The target was a bacterial DUF1905 domain-containing protein, or possibly one domain of it. Its site combined strands and loops rich in aromatic side chains with a short, positively charged helical stretch. The binder was a 126-residue nanobody, numbered here sequentially rather than by an antibody scheme.

Target sequence: MFEADLVRWPGESAWVFAPVPAEHAPERAGAFGRVPVTATVDGTRWATSVWRDKEAGWLLAVPKRIRAGKDHGDVVRVEVEVDPSRLGT

Starting nanobody: QVQLQESGGGLVQAGGSLRLSCAASGGTSDILVLAWFRQAPGKAREFAAGIFVFSGSTDYEDSVKGRFTISRDNAKNTMYLQMNSLKPEDTAVYYCAAFVVREDATNPNDPESDYWGKGTQVTVSS

Here is the predicted structure of the unmutated complex.
């Protein structure tokens, strides 16, 4: 478990990401920096992926329904667990 | 729904160059990553190059680094793969892929969707 400050990334979609510290991130990325995970944010659990950006590091997109009104600069409690059944997808 | 259409494949001699194009249409605002994968005869489909739409950051499979360059034309929703110094081992069907992550998913069990083009053949002769 770790805490993350939500970051809204400017772009075509209004994604909000939770940065994932290296010690809580997958050791090795998939074919293009994507690793399927089960994520938990503030107690809400769902299937998703973490994505490795060369500059920003590991990122977890947190959908609007999951972050329940939290946005850029708000703190969330995060758990990330690699989903071995979806590796190599 | 995202639709992807590849073009630019063909036959080329070793050492030559090709430029692949991938036009994306439909619900393109949720595309997080655009990528090229390739599948050689008798092998699994494998990643070649990708670009994060939100940051512009690129990534490449080691075997193509320095030879392939992925780029994106924001105005046309078109991705390109410039392939230089082609080798016979680059012979494959090349697929354009779009990886969508929805901010407000209407399917709560699967907020992600992956879309694939039909592929374009690249053949590199010695």
């Amino acid at each position: 478990m770790f805490e993350a400050d939500l970051v809204r990334w400017p772009g075509e979609s209004a994604w909000v990401f939770a940065p994932v510290p290296a010690e809580h991130a997958p050791e090795r990325a998939g074919a293009f920096g994507r690793v399927p995970v089960t994520a938990t944010v503030d107690g809400t659990r769902w299937a998703t992926s973490v994505w490795r950006d060369k500059e920003a590091g590991w990122l977890l997109a947190v959908p609007k329904r999951i972050r329940a009104g939290k946005d850029h600069g708000d703190v969330v409690r995060v758990e990330v667990e690699v989903d071995p059944s979806r590796l190599g997808t | 729904q995202v639709q992807l259409q590849e073009s630019g494949g063909g036959l080329v001699q070793a050492g030559g160059s090709l430029r692949l194009s991938c036009a994306a249409s439909g619900g393109t605002s949720d595309i997080l990553v655009l990528a090229w994968f390739r599948q050689a005869p008798g092998k699994a489909r494998e990643f070649a190059a990708g670009i994060f739409v939100f940051s512009g950051s690129t990534d490449y499979e080691d075997s193509v680094k320095g030879r392939f360059t992925i780029s994106r034309d924001n105005a046309k929703n078109t991705m390109y793969l410039q392939m230089n110094s082609l080798k016979p081992e680059d012979t494959a069907v090349y697929y354009c892929a779009a990886f969508v992550v929805r901010e407000d998913a209407t399917n709560p069990n699967d907020p992600e969707s992956d879309y694939w083009g039909k592929g374009t053949q690249v053949t590199v002769s010695s």

All structures and binding changes were computed, and none was measured in a laboratory. Each design was built on the running best and compared with it. Residues belong to the binder unless marked as the target's.

The first design, p.Leu32Trp/p.Phe52Tyr/p.Ser57Lys, changed CDR1 and CDR2. Leu32 had rested on target Trp15 and Trp51, Phe52 had covered target Trp51, Arg52 and Asp53, and Ser57 had hydrogen-bonded to target Asp53. Swapping these in gave a far weaker predicted binder. No reliable pose emerged, so crowding by the bulky tryptophan was only a possible explanation.

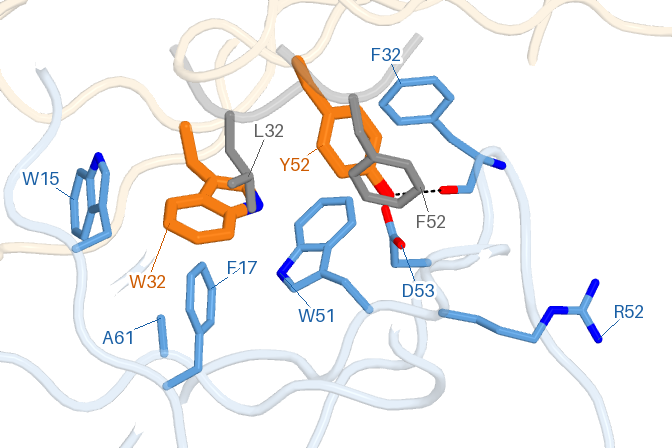
Mutations p.Leu32Trp/p.Phe52Tyr near target Trp15, Trp51 and Asp53, with old side chains gray, new ones orange and target residues blue. Each close-up shows one of several predicted models, with close polar atoms joined by dashes; the discussion ignores those that don't recur across predictions.

In CDR3, p.Asp104Asn/p.Pro111Phe replaced an aspartate with no steady partner and a proline lying against target Trp46. With both in place, predicted binding improved, and this became the running best. Phe111 reached target Trp46, Pro63, Arg65 and Ile66, while Asn104 grazed target Lys64. The ring plausibly covered more nonpolar surface, although neither mutation was tested alone.

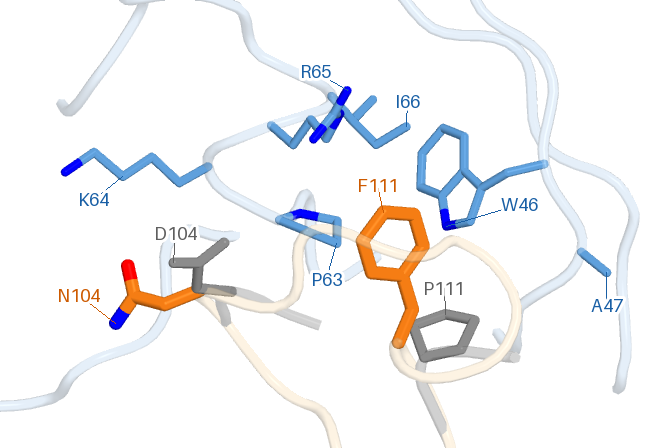
Mutations p.Asp104Asn/p.Pro111Phe beside target Trp46, Pro63, Lys64, Arg65 and Ile66.

Design p.Phe52Tyr/p.Ser57Thr/p.Glu103Gly altered two neighbors of target Asp53 and removed a glutamate that touched target Ala14 and Lys64 and formed a salt bridge with target Arg67. The variant was predicted to bind about as well. Tyr52 added a hydrogen bond to the target Arg52 backbone, Thr57 kept serine's bond, and Gly103 retained the backbone pairing with target Lys64. The salt bridge seemed dispensable, or its loss was offset.

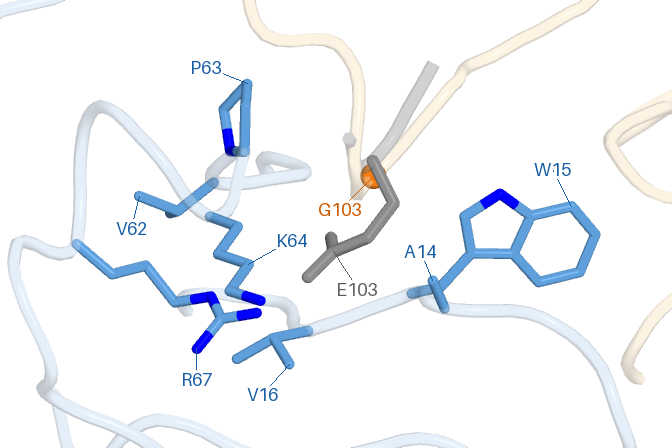
Mutation p.Glu103Gly near target Ala14, Lys64 and Arg67.

Next came p.Asp30Gly/p.Phe54Leu/p.Val101Thr. Asp30 and Val101 had bordered target Trp15, and CDR2's Phe54 had sat among target Trp9, Trp15 and Phe17. The binder ended up much weaker in the prediction. Leu54 touched the same rings and Thr101 gained a hydrogen bond to target Trp15, but Phe52 left target Trp51 and Arg52. Leucine may have fitted the aromatic cluster less well than a flat ring.

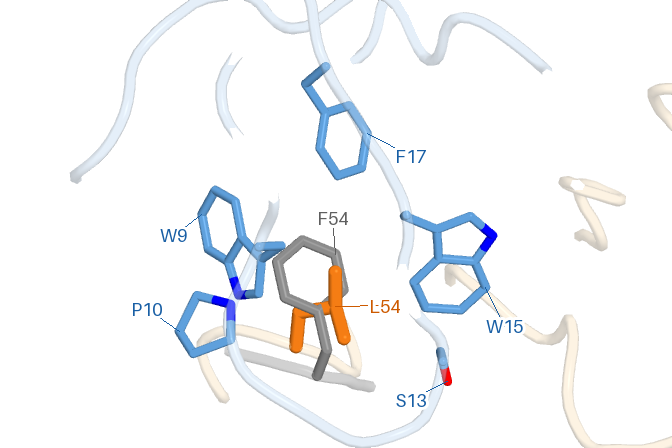
Mutation p.Phe54Leu among target Trp9, Trp15 and Phe17.

In p.Ser29Asn/p.Phe99Ser/p.Glu112Arg, Ser29 had only brushed target Trp15. CDR3's Phe99 had lain against target Arg34 and Trp51, while Glu112 had paired with target Arg34 and hydrogen-bonded to target Thr48 and Ser49. With these mutations, modelled binding fell sharply. Ser99 touched only target Phe32, and Arg112 lost the polar network. Placing a positive charge near target Arg34 and removing a ring were both likely costs.

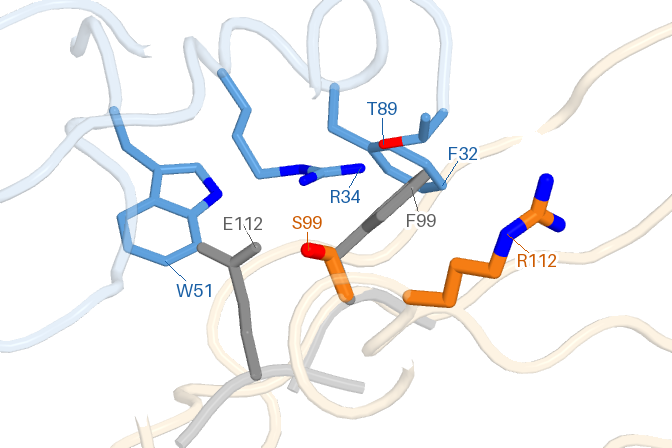
Mutations p.Phe99Ser/p.Glu112Arg with target Phe32, Arg34, Trp51 and Thr89, the old binder overlaid on the new pose.

Design p.Leu32Ser/p.Ser57Gly/p.Asn104Tyr replaced the leucine now nestled against target Trp15, Phe17 and Trp51, the serine bonded to target Asp53, and the asparagine skimming target Lys64. This variant was expected to bind worse. Tyr104 gained packing on target Lys64 and Arg65, but Gly57 lost its hydrogen bond and Ser32 reached only target Trp15. Small, polar serine probably left the hydrophobic patch underfilled.

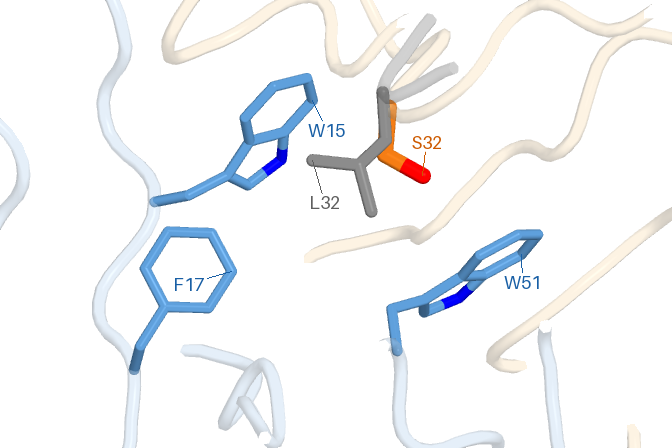
Mutation p.Leu32Ser beside target Trp15, Phe17 and Trp51.

The mutations p.Ile51Leu/p.Glu103Trp/p.Glu112His changed a CDR2 residue at the fringe of target Phe32 and the glutamates paired with target Arg67 and Arg34, respectively. Introducing them made the predicted binding far poorer, and the complex could not be placed with confidence. Since glycine had been tolerated at 103, tryptophan's bulk or the loss of Glu112 seemed likelier causes than the missing charge at 103.

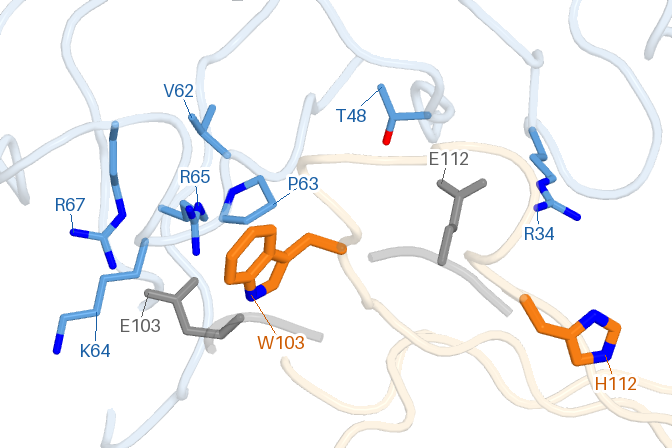
Mutations p.Glu103Trp/p.Glu112His near target Arg34, Thr48, Lys64 and Arg67, the variant overlaid on the earlier pose.

Design p.Ser29Thr/p.Phe111Val changed the serine at the edge of target Trp15 and the ring spanning target Trp46, Pro63, Arg65 and Ile66. With this pair, computed binding stayed about the same, and Phe111 was retained. Val111 still touched target Trp46 and Pro63, suggesting that a smaller hydrophobic side chain could suffice.

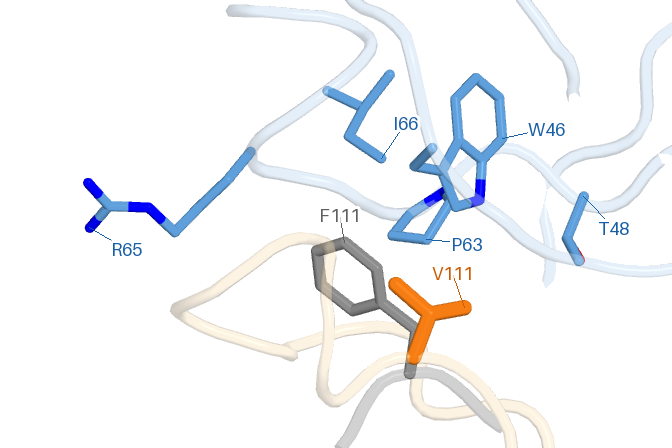
Mutation p.Phe111Val beside target Trp46, Pro63, Arg65 and Ile66.

Three CDR3 residues changed in p.Glu103Gln/p.Thr106Arg/p.Asp114Val. Glu103 and Asp114 had formed salt bridges with target Arg67 and Arg34, respectively, and the Thr106 backbone had bonded to target Arg65. The variant was predicted to bind better and became the running best. Those links disappeared, but Gln103 paired backbones with target Lys64 and Arg65, Ala105 bonded to target Arg65, and Pro108 met target Trp46 and the Ala47 backbone. The loop apparently settled into a closer main-chain fit, with no single mutation clearly responsible.

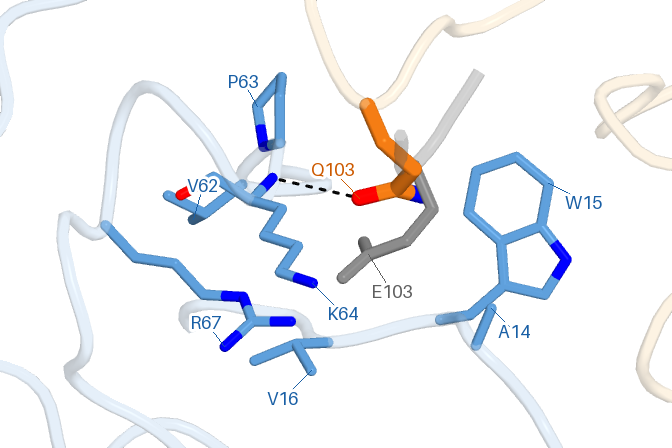
Mutation p.Glu103Gln near target Pro63, Lys64 and Arg67.

Design p.Leu32Pro/p.Phe54Trp/p.Ser55Asp replaced two residues packed against target Trp15 and Phe17, plus a serine resting on target Trp9. The substitutions produced a weaker predicted binder. Trp54 reached target Trp51, Asp53 and Leu59, but Pro32 lost nearly all contact, and Asp55 sat near target Asp53 and Glu55. Lost packing and charge repulsion could each have outweighed the larger ring's reach.

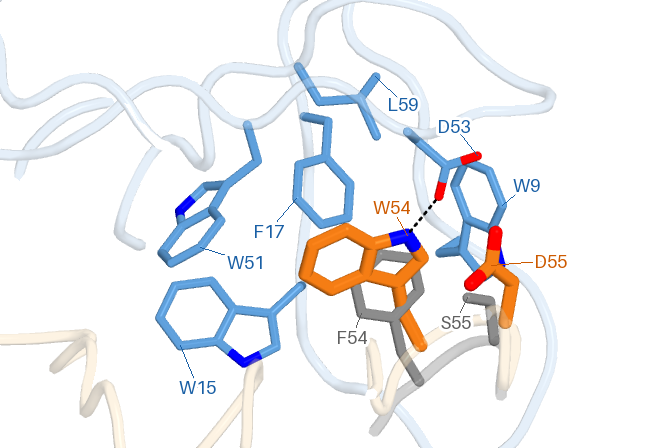
Mutations p.Phe54Trp/p.Ser55Asp among target Trp9, Phe17, Trp51 and Asp53.

In p.Ser57Val/p.Asn104Asp/p.Ala105Gln, Ser57 had bonded to target Asp53, Asn104 had grazed target Arg65, and Ala105 had held that arginine through its backbone. With all three in place, the model indicated little change in binding. Val57 leaned on target Lys54 and Glu55, Asp104 formed a salt bridge with target Arg65, and Gln105 kept the backbone bond. These positions appeared tolerant, though gains and losses might have cancelled.

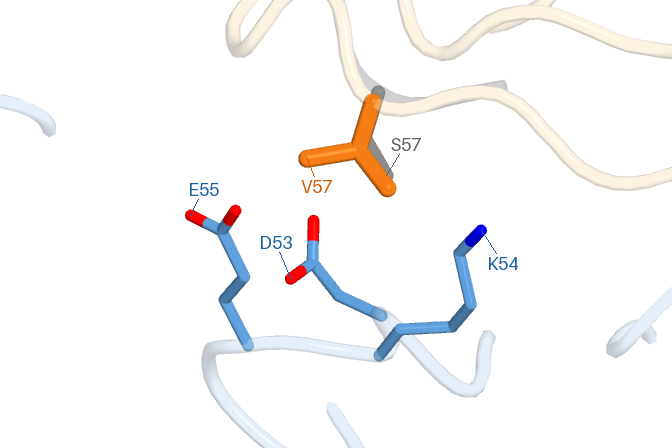
Mutation p.Ser57Val beside target Asp53, Lys54 and Glu55.

Design p.Gln103His/p.Glu112Tyr replaced the glutamine aligned with target Lys64 and Arg65 and the glutamate now bridging target Arg34 and Arg86. This variant bound worse in the prediction. His103 preserved the backbone pairing. Tyr112 kept a hydrogen bond to target Ser49 but could form no salt bridges, and Pro108 lost its contacts. The missing carboxylate was the likelier cause.

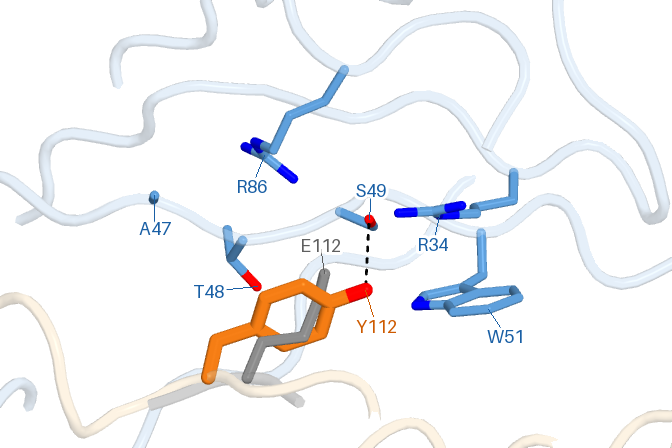
Mutation p.Glu112Tyr among target Arg34, Thr48, Ser49 and Arg86.

In p.Ser29Gly/p.Gly50Ala/p.Pro108Arg, the first two residues had contributed little contact, whereas Pro108 had touched target Trp46 and the Ala47 backbone. The swap left predicted binding essentially level. Ala50 reached target Phe32, and Arg108 kept proline's contacts despite approaching the like-charged target Arg45. The backbone at 108 may have mattered more than its side chain.

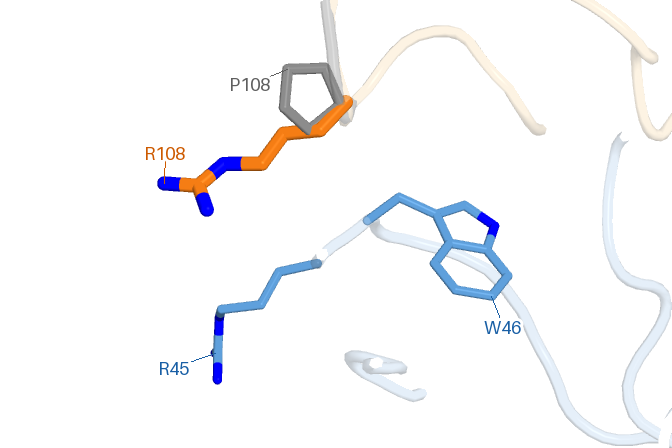
Mutation p.Pro108Arg beside target Arg45 and Trp46.

Design p.Val33His/p.Phe54Ser/p.Ser57Thr changed CDR1's valine on target Trp51, the ring among target Trp9, Trp15 and Phe17, and the serine bonded to target Asp53. With these in place, expected binding declined. His33 and Thr57 kept the old contacts and added others, but of the three rings Ser54 held only target Trp9. Its hydrogen bond there probably could not replace the aromatic packing.

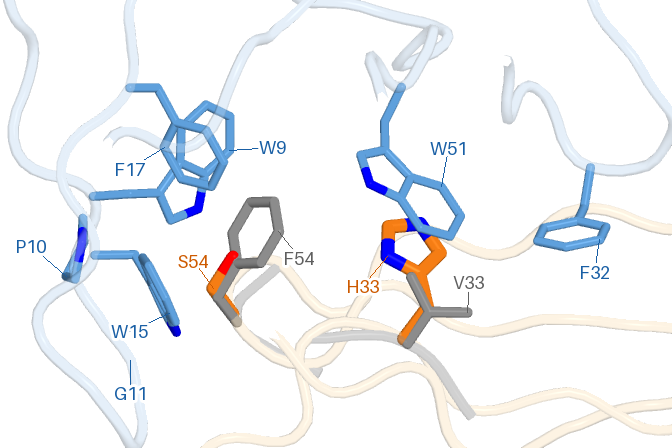
Mutations p.Val33His/p.Phe54Ser near target Trp9, Trp15, Phe17, Phe32 and Trp51.

Two rings flanking target Trp51 changed in p.Phe52Tyr/p.Phe99Leu; Phe52 had also touched target Asp53, and Phe99 target Arg34. The variant was modelled to bind worse. Tyr52 bonded to the backbones of target Phe32 and Arg52, and Leu99 kept the same partners, so the contacts did not explain the decline. Tyrosine's earlier tolerance cast suspicion on the loss of the ring at 99.

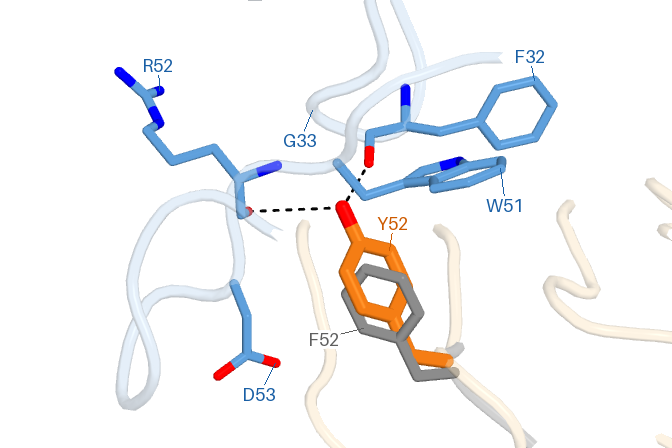
Mutation p.Phe52Tyr near target Phe32, Trp51, Arg52 and Asp53.

In p.Phe52Glu/p.Thr58Val/p.Gln103Thr, Phe52 had covered target Trp51 and Asp53, Thr58 had bonded through its backbone to target Lys54, and Gln103 had paired with target Lys64 and Arg65. Exchanging them gave a much weaker predicted binder. Val58 kept its bond, but Glu52 faced the negative target Asp53, Thr103 lost target Arg65, and Pro108 disengaged. Repulsion and a loosened CDR3 probably both contributed.

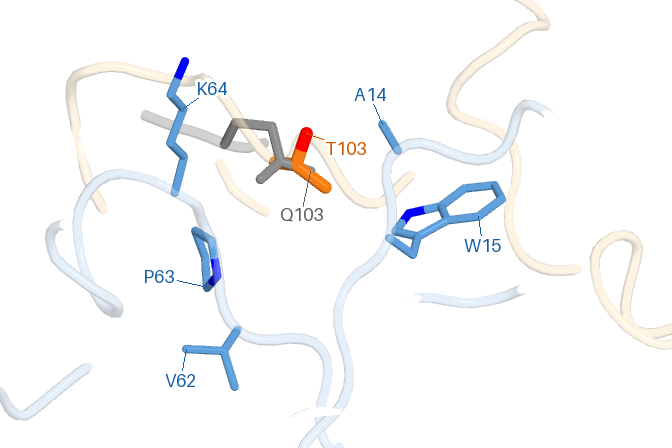
Mutation p.Gln103Thr near target Ala14, Trp15 and Lys64.

Design p.Thr28Ile/p.Phe52Leu/p.Val53Thr changed two residues without steady contacts and the ring on target Trp51 and Asp53. With this set, predicted binding improved, making it the running best. Ile28 remained unengaged, Thr53 brushed target Trp15, and Leu52 touched only target Asp53. Nearby, Phe54 traded target Trp15 for Leu59, Ser55 bonded to target Asp53, and Ser57 switched to the target Lys54 backbone. CDR2 may have seated better, but the contacts offered no clear explanation.

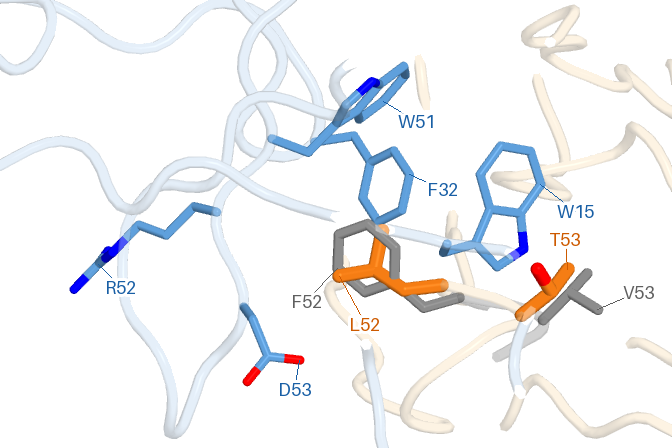
Mutations p.Phe52Leu/p.Val53Thr near target Trp15, Trp51 and Asp53.

In p.Val33Ala/p.Leu52Tyr, Val33 had rested on target Phe32 and Trp51, and Leu52 on target Asp53. The variant was computed to bind about as well. Ala33 kept both partners, while Tyr52 added packing on target Phe32, Trp51 and Arg52, along with hydrogen bonds to the target backbone. Broader contact at 52 thus brought no evident benefit in this pairing.

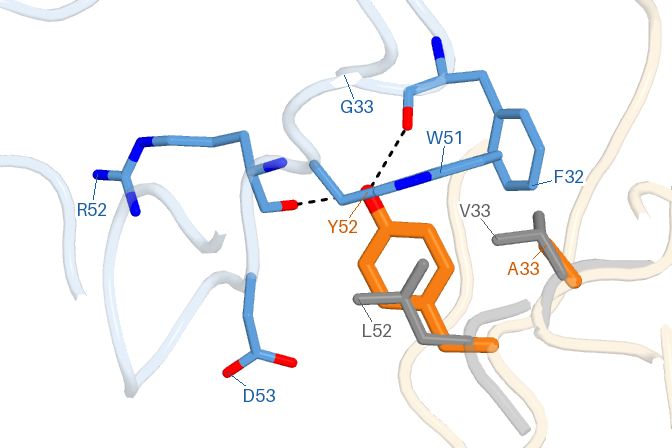
Mutations p.Val33Ala/p.Leu52Tyr beside target Phe32, Trp51, Arg52 and Asp53.

Design p.Leu32Phe/p.Pro108Glu replaced the leucine against target Trp15, Phe17 and Trp51 and the proline on target Trp46 and Ala47. The binder ended up weaker in the prediction. Phe32 additionally reached target Ala61, and Glu108 formed a salt bridge with target Arg45, yet Leu52 and Ser57 lost contacts with target Asp53 and Lys54, respectively. The larger ring may have displaced CDR2.

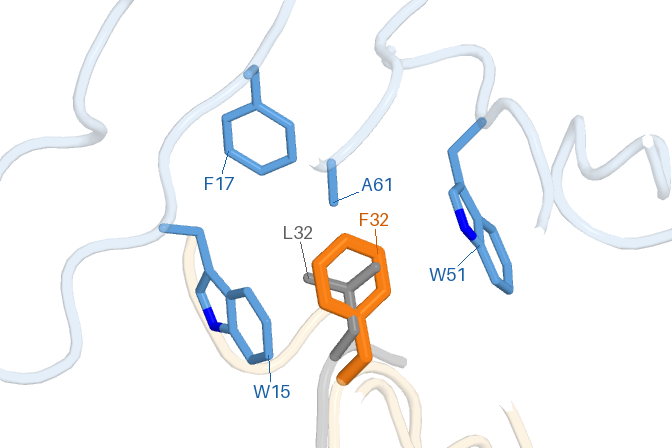
Mutation p.Leu32Phe among target Trp15, Phe17, Trp51 and Ala61.

The best design overall carried p.Thr28Ile/p.Phe52Leu/p.Val53Thr/p.Glu103Gln/p.Asp104Asn/p.Thr106Arg/p.Pro111Phe/p.Asp114Val. It was predicted to bind far better than the starting nanobody, with a confidently modelled interface.

Final nanobody: QVQLQESGGGLVQAGGSLRLSCAASGGISDILVLAWFRQAPGKAREFAAGILTFSGSTDYEDSVKGRFTISRDNAKNTMYLQMNSLKPEDTAVYYCAAFVVRQNARNPNDFESVYWGKGTQVTVSS

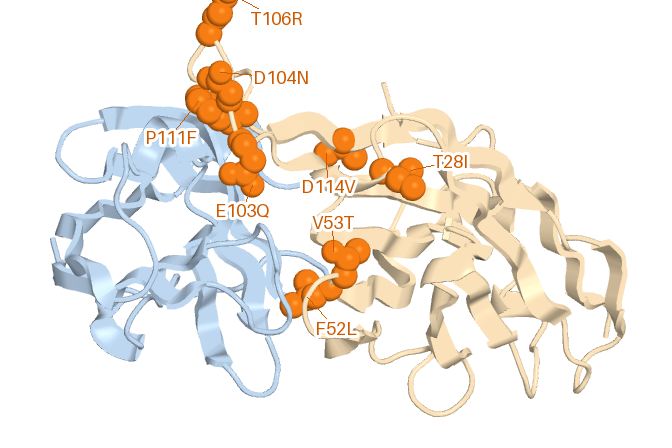
The final complex, with the target pale blue, the binder pale orange and side chains differing from the start shown as orange spheres.

The predictions favored close hydrophobic packing on the target's aromatic surface: leucine at binder position 32 against target Trp15, Phe17 and Trp51, phenylalanine at 54 by target Trp9 and Phe17, and phenylalanine at 99 by target Arg34 and Trp51. They also favored glutamate at 112, facing target Arg34, Ser49 and Arg86. Every design altering one of these four fared worse, although always with accompanying mutations.

Elsewhere, the predictions favored a CDR3 backbone able to pair with target Ala47, Lys64 and Arg65, with glutamine at 103 and a hydrophobic residue, phenylalanine or valine, at 111 over target Trp46 and Pro63. Position 52 accepted uncharged leucine, phenylalanine or tyrosine. They argued against acidic residues at 52 or 55 near target Asp53, a positive charge at 112, and either shrinking or enlarging Leu32. Additional salt bridges at 104 or 108 came with no predicted gain.